Substitutions in a minibinder against a DUF6898 protein

The target is a DUF6898 domain-containing protein from Hyphomicrobiales.

Target sequence: MKSPPFSDPNEPDLGEVYLEMTSIGGALKVSAIHVATGVEVSSMAPANAARADLQRLMLGKLRARLKREGRI

Starting binder: SPSLEEVLEEFERVAKSPSALFLVNHFKKTWKEKGLRAAAKSFYKFTLSLFDDWKPKPLSDEEILSMSEEEIKKLLEEFIEFLKKQ

Folding the sequences together gives this model.
């Protein structure tokens, strides 16, 4: 399942980011894809996690990855 | 000794990374929705998933679900101290 693009208002805008979620054994596998670079990060999360909290978590992971790779 | 609410306030204060912010918000949500022991169980599980260098005492589901509020506060305080050393 893909979620619509989102951004975190407290951090520099990355442009479009897609969020994908898959149910696995009572938890979620959550992936975020940075559209402009194709970079993807993933995490496991509780099934009851709030959507806003997941978005914030995944944006943070994506920013860290992009900084580490020199893309931002 | 601090109340559970005061421990969570300290957790919020030291939670600087996205993973730490996620965990404190998730604890509070699960506590409200499912109760304190369910929050502790999910917290413990996802600290292990989100922080590779966090090596707490191994705990079974049964052990966590039997914890007192004071034991849960101690678990949270141990993680808070871990975050301060990051």
């Amino acid at each position: 399942m893909k979620s619509p693009p989102f951004s975190d208002p407290n951090e520099p805008d990355l442009g479009e980011v897609y969020l994908e979620m898959t149910s696995i054994g009572g938890a979620l596998k959550v992936s975020a894809i940075h559209v402009a670079t194709g970079v993807e990060v993933s995490s496991m999360a509780p099934a009851n996690a709030a959507r806003a909290d997941l978005q914030r978590l995944m944006l943070g992971k994506l920013r860290a990855r992009l900084k580490r790779e020199g893309r931002i | 000794s601090p109340s559970l609410e005061e421990v969570l306030e300290e957790f919020e204060r030291v939670a600087k990374s996205p993973s730490a912010l996620f965990l404190v918000n998730h604890f509070k949500k699960t506590w409200k929705e499912k109760g304190l022991r369910a929050a502790a169980k999910s917290f413990y599980k996802f600290t292990l998933s989100l922080f590779d260098d966090w090596k707490p005492k191994p705990l079974s589901d049964e052990e966590i679900l039997s914890m007192s509020e004071e034991e849960i506060k101690k678990l949270l305080e141990e993680f808070i101290e871990f975050l301060k050393k990051q």

All structures and binding effects here are model predictions, and experiments might show otherwise.

The S19G/L50F variant was predicted to bind far less avidly than the starting design. Binder S19, in a loop, had grazed target L57 and K61, while L50, in helix 3, had brushed target S43, M44 and K61. The variant could not be placed reliably, leaving the roles of the flexible glycine and bulkier phenylalanine unresolved.

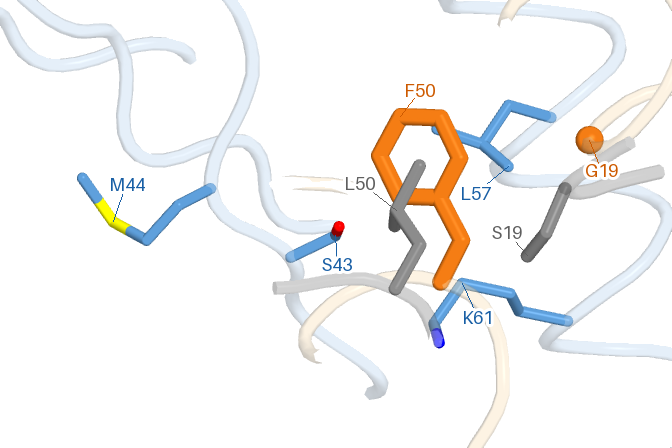
L50F and S19G near target S43, M44, L57 and K61, with old side chains gray, new ones orange and target residues blue. Each close-up shows one of several predicted models, with close polar atoms joined by dashes; the discussion ignores those that don't recur across predictions.

H26K/S42F/L50W also came out as strongly affinity-reducing in the prediction. Binder H26, in helix 2, had rested on target P46, which binder S42 only skimmed. Trading that ring for a charged chain while adding two large aromatics left no dependable binding arrangement.

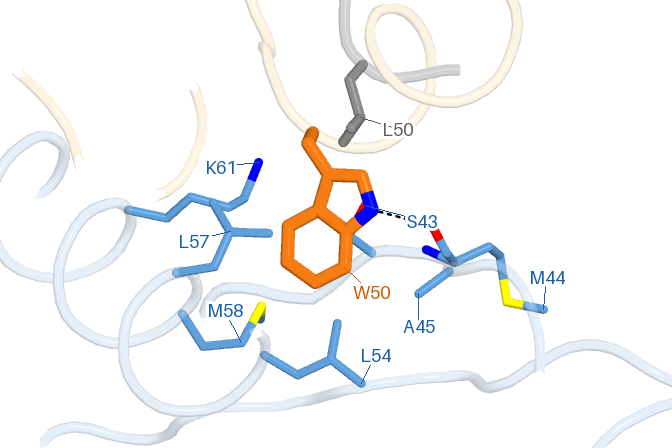
L50W near target S43, M44, A45, L54, L57, M58 and K61.

P18V/N25D/F46I was expected to weaken binding. Binder F46, in helix 3, had covered target M44, A45 and P46, but isoleucine kept only P46. V18 lost the proline's contacts with target L57 and G60, and D25 lost a faint touch on target D53 and R56. The binder shifted, and new hydrogen bonds from its S49 to target S43 and M44 apparently did not compensate.

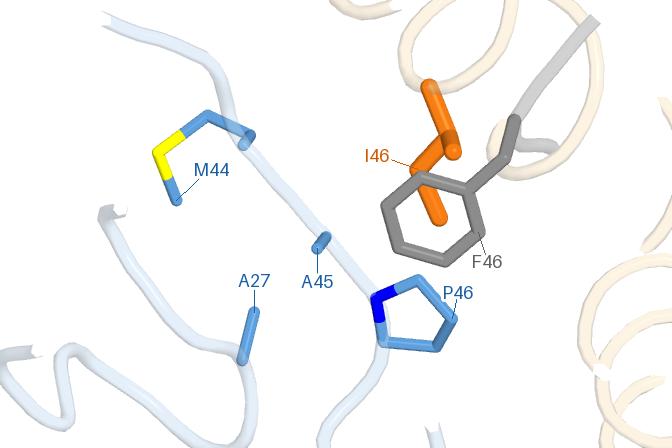
F46I near target A27, M44, A45 and P46.

With L50M alone applied to the starting design, predicted binding was greatly reduced. Methionine is a modest change from leucine, yet the binder no longer had a clear position on the target. Leucine's slight contacts do not explain this.

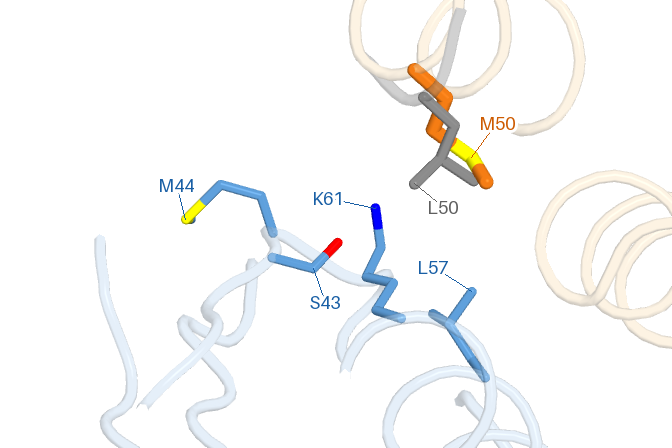
L50M laid onto the earlier pose, near target S43, M44, L57 and K61.

F22L/K34M/F46L sharply weakened predicted affinity and gave no trustworthy complex. Binder F22, in helix 2, had lain against target P46, A49, D53, L54 and L57, whereas K34 only grazed target N48. Shrinking both interface phenylalanines may have removed too much nonpolar surface.

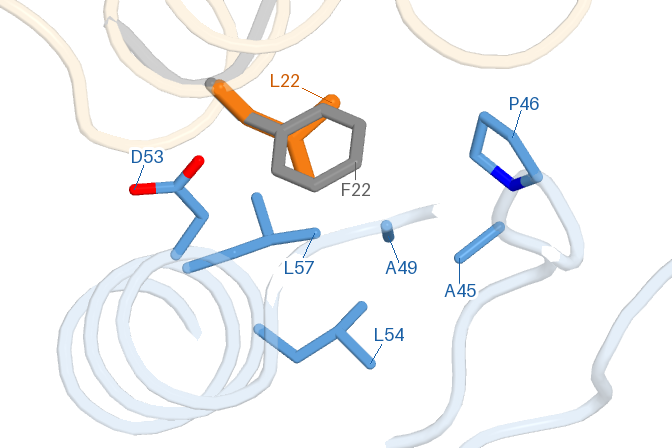
F22L laid onto the earlier pose, near target A45, P46, A49, D53, L54 and L57.

The F22Q/K34R variant should bind much less avidly than the starting design, according to the model, which could not settle its position. Arginine preserved the charge at peripheral binder position 34, so the likelier cause was a polar amide facing the largely nonpolar target patch under F22.

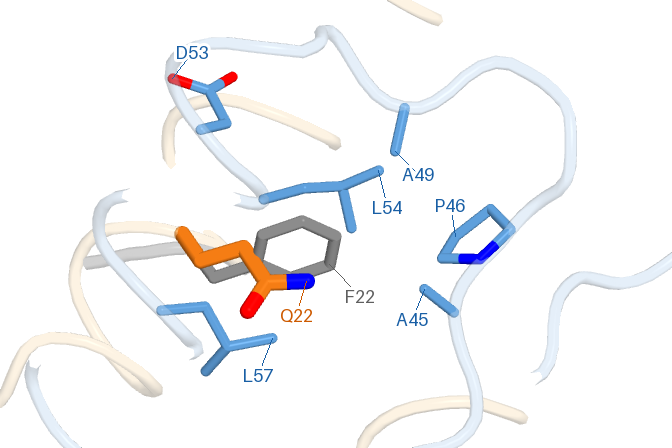
F22Q laid onto the earlier pose, near target A45, P46, A49, D53, L54 and L57.

T30M/L50F was likewise predicted to be strongly affinity-reducing. Methionine could not reproduce the hydroxyl of binder T30, in helix 2, which had hydrogen-bonded to target N48. With no reliable complex, that change could not be separated from the added ring at position 50.

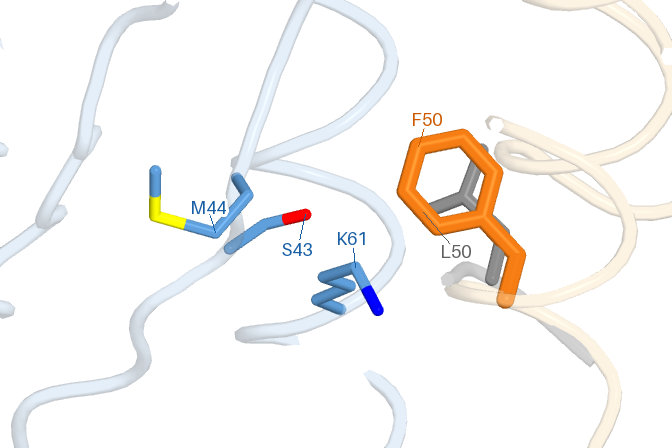
L50F laid onto the earlier pose, near target S43, M44 and K61.

S19V was expected to weaken binding greatly, and its placement was uncertain. Serine had made only glancing contact with target L57 and K61, so a lost interaction seems an unlikely cause. Branched valine may instead have crowded or constrained the binder's loop.

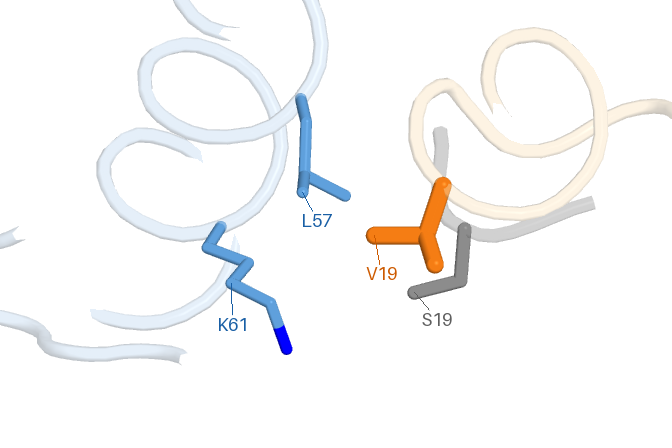
S19V laid onto the earlier pose, near target L57 and K61.

With N25H/K34N/F46Y applied, binding was presumably reduced, and no firm arrangement emerged. Binder N25 and K34 had been marginal contacts. Tyrosine added a hydroxyl to the ring lying on target M44, A45 and P46, possibly a poor match for those nonpolar residues.

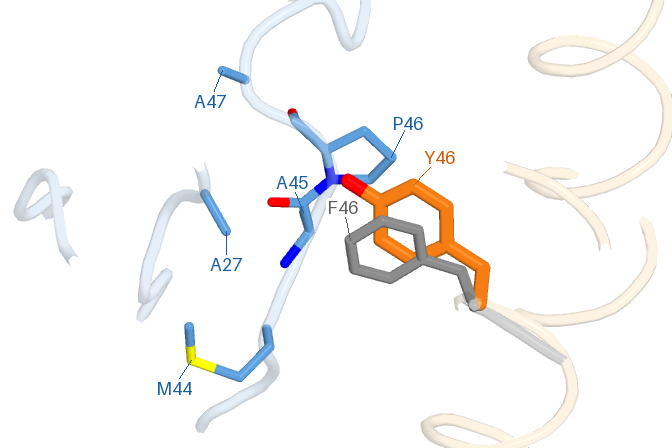
F46Y laid onto the earlier pose, near target A27, M44, A45, P46 and A47.

F22I/D52E improved predicted affinity and became the best design so far. Isoleucine kept the phenylalanine's contacts with target P46, A49, D53, L54 and L57, so this patch did not require a ring. Binder loop position 52 had no lasting contact before or after. Binder H26 took over from T30 in hydrogen-bonding to target N48, and P18 reached target R56. Neither substitution could be credited alone.

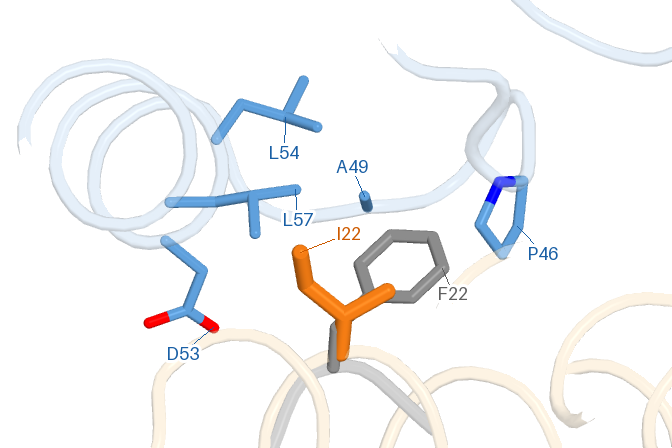
F22I, with the old binder laid onto the new pose, near target P46, A49, D53, L54 and L57.

Built on that design, the P18V/S19I/F46Y variant was predicted to bind far less avidly and had no dependable position. Binder P18 had leaned on target R56 and L57, and F46 on target A27, A45 and P46. Two branched residues in the loop and a hydroxyl on the ring echoed earlier unfavorable variants, and any of them could have contributed.

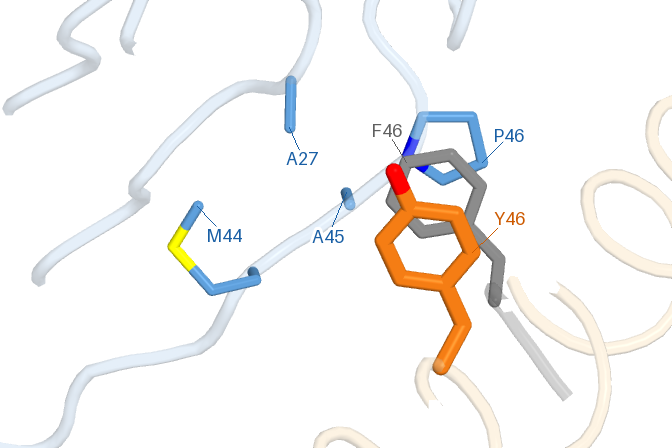
F46Y near target A27, M44, A45 and P46.

S19G alone was affinity-enhancing in the prediction and was carried forward. Glycine, like serine, only brushed target L57, but binder P18 and L21 now reached target D53, and F46 regained target M44. Meanwhile binder I22 slipped off target L57. A more pliable loop may have let the neighbors settle, which would also fit the poor showing of valine here.

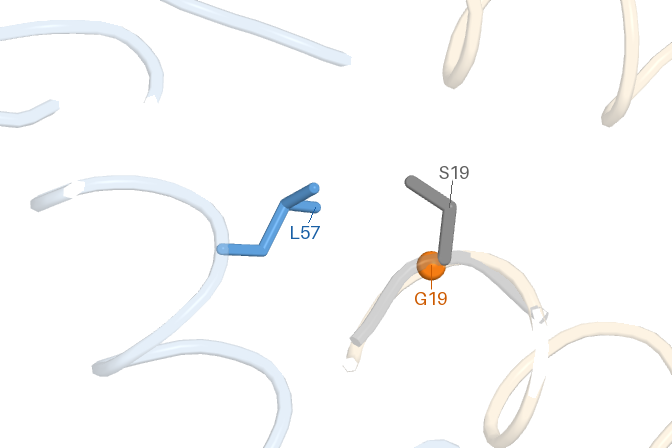
S19G near target L57.

P18T/L50F was expected to weaken binding greatly relative to the new best design. Binder L50 had made a backbone hydrogen bond to target K61, whereas phenylalanine nestled against target S43, A45, L54, L57 and M58. However, threonine kept little of the proline's hold on target D53, R56 and L57, and binder H26 lost its hydrogen bond to target N48. Broader contact at one position did not ensure a better design.

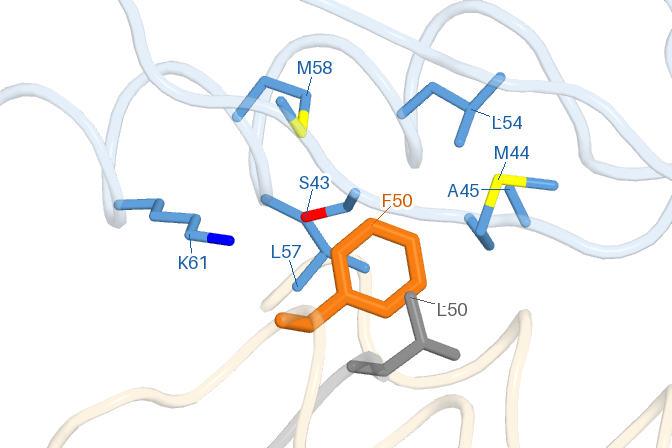
L50F near target S43, M44, A45, L54, L57, M58 and K61.

With P18R/N25R applied, predicted binding was reduced. R18 only skimmed target R56 and L57, R25 gave up the asparagine's light touch on target N48, and binder I22 lost target D53 and L54. Extra positive charge near target R56, or loss of the proline's rigidity, may have unsettled this end of the interface.

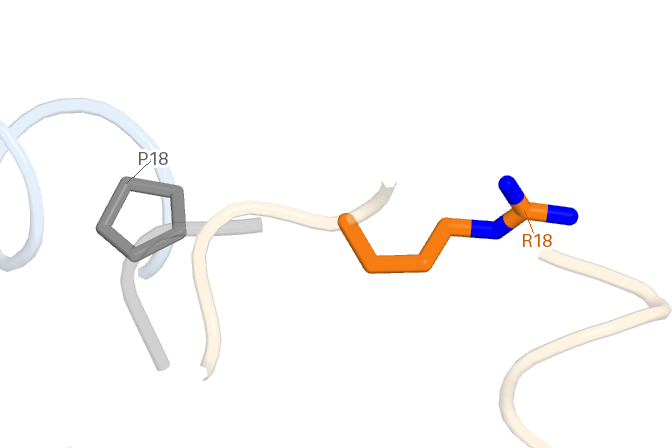
P18R, with the old binder laid onto the new pose and no target residue close enough to draw.

P18I/L21Y/I22K severely weakened predicted affinity, leaving no credible complex. Besides replacing the loop proline, it enlarged binder L21 beside target D53 and put a charge where I22 had met target P46, A49, D53 and L54. Lysine might pair with the aspartate, but probably suited the rest of that patch poorly.

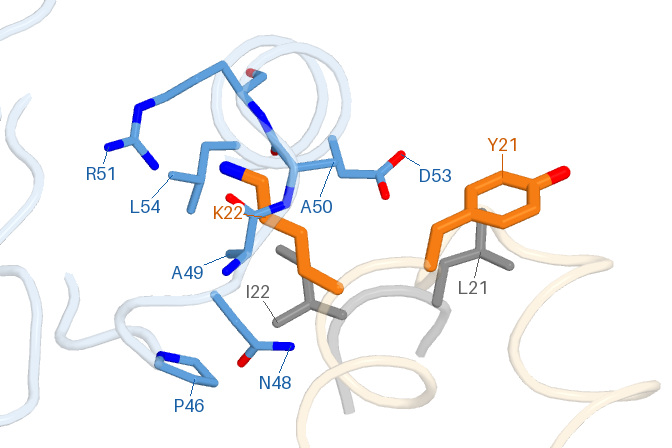
I22K and L21Y laid onto the earlier pose, near target P46, N48, A49, A50, R51, D53 and L54.

The F46I variant should bind much less avidly than the best design so far, the model indicated, and it could not be positioned reliably. Binder F46 had spanned target A27, M44, A45 and P46. Isoleucine is also hydrophobic, so this single substitution suggested that the ring's breadth and flat shape mattered.

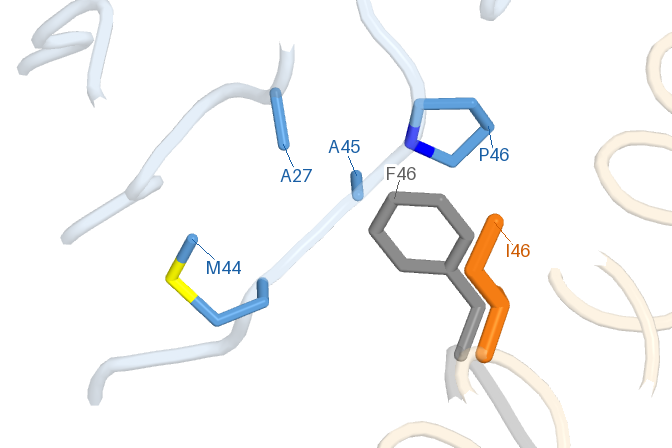
F46I near target A27, M44, A45 and P46.

L21M/K29R/F46P was computed to be strongly affinity-reducing, again without a clear placement. The conservative changes affected binder L21, against target D53, and K29, against target N48. Proline was the likelier problem, since it removed the aromatic ring and could distort binder helix 3.

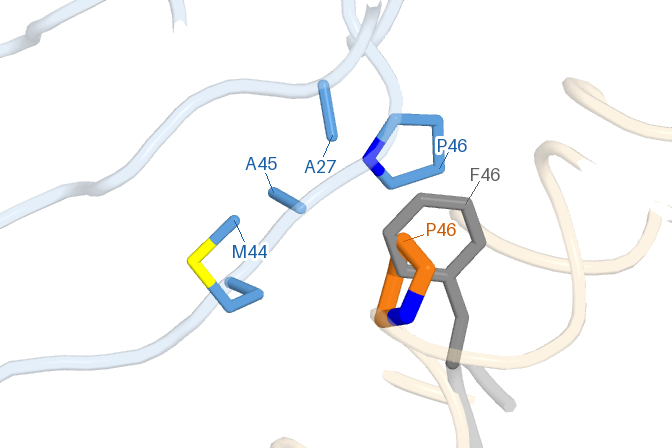
F46P near target A27, M44, A45 and P46.

L50M, now tried on the best design so far, was expected to leave binding about as it was, and was not kept. Methionine retained the backbone hydrogen bond to target K61 and reached target A45, while binder E52 formed salt bridges with target R65 and R68. Losing binder L21's contact with target D53 and S49's backbone bond to target S43 may have offset this. The same substitution had fared far worse in the starting design, so its effect depended on context.

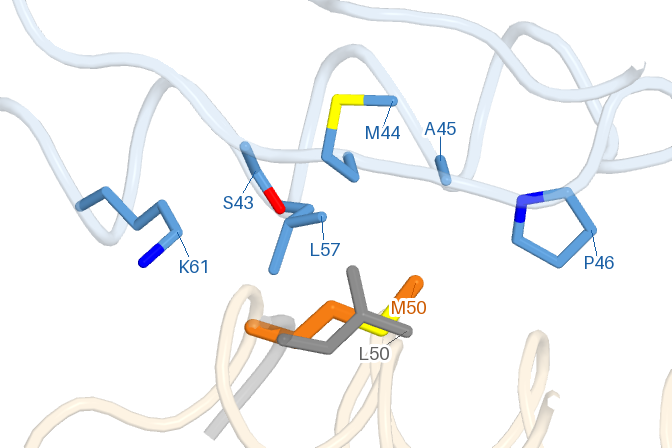
L50M near target S43, M44, A45, P46, L57 and K61.

With L23Y/W31M/L50M applied, binding was presumably enhanced, and all three substitutions were kept. In binder helix 2, Y23 reached target L57 where leucine had made no stable contact, while position 31 stayed off the target. M50 settled against target S43, L57 and M58. Binder I22 and F51 also closed on target L57 as P18 let go. This nonpolar cluster may explain the gain, although L50M alone had been neutral and the other two were never tried separately.

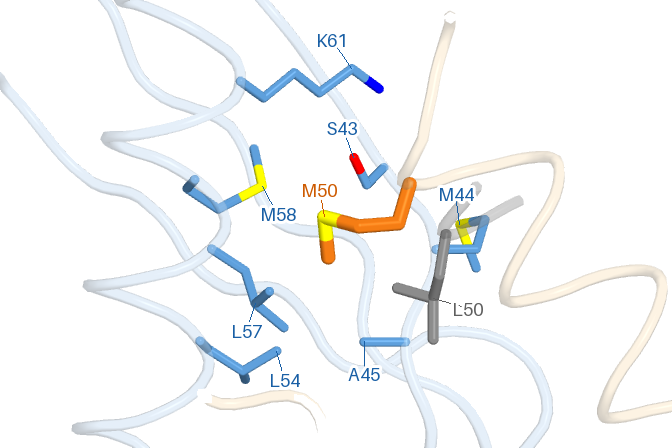
L50M near target S43, M44, A45, L54, L57, M58 and K61.

This variant was the best overall. It carried S19G/F22I/L23Y/W31M/L50M/D52E, had a confidently modelled interface and was predicted to bind far better than the start.

Final binder: SPSLEEVLEEFERVAKSPGALIYVNHFKKTMKEKGLRAAAKSFYKFTLSMFEDWKPKPLSDEEILSMSEEEIKKLLEEFIEFLKKQ

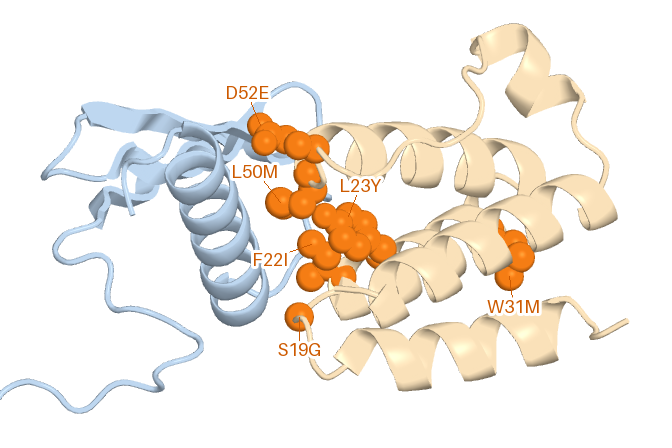
The final complex, with the target pale blue, the binder pale orange and side chains that differ from the start as orange spheres.

The predictions favor a binder that covers two largely nonpolar areas of this target. Target A27, M44, A45 and P46 were best served by phenylalanine at binder position 46, with H26 also resting on P46. Helical target L57 was enclosed by binder I22, Y23, M50 and F51, a mix of aliphatic and aromatic side chains. Polar contacts completed the interface: binder S49 hydrogen-bonded to target S43, M44 and K61, and acidic E52 paired with target R65 and R68. Glycine was favored at binder position 19 once F22I/D52E was in place.

The predictions argue against replacing binder F46, putting polar or charged residues at 22, or branching at 19. Every variant that replaced P18 or put an aromatic at 50 also fared worse, though always alongside other substitutions, so those cautions are less certain.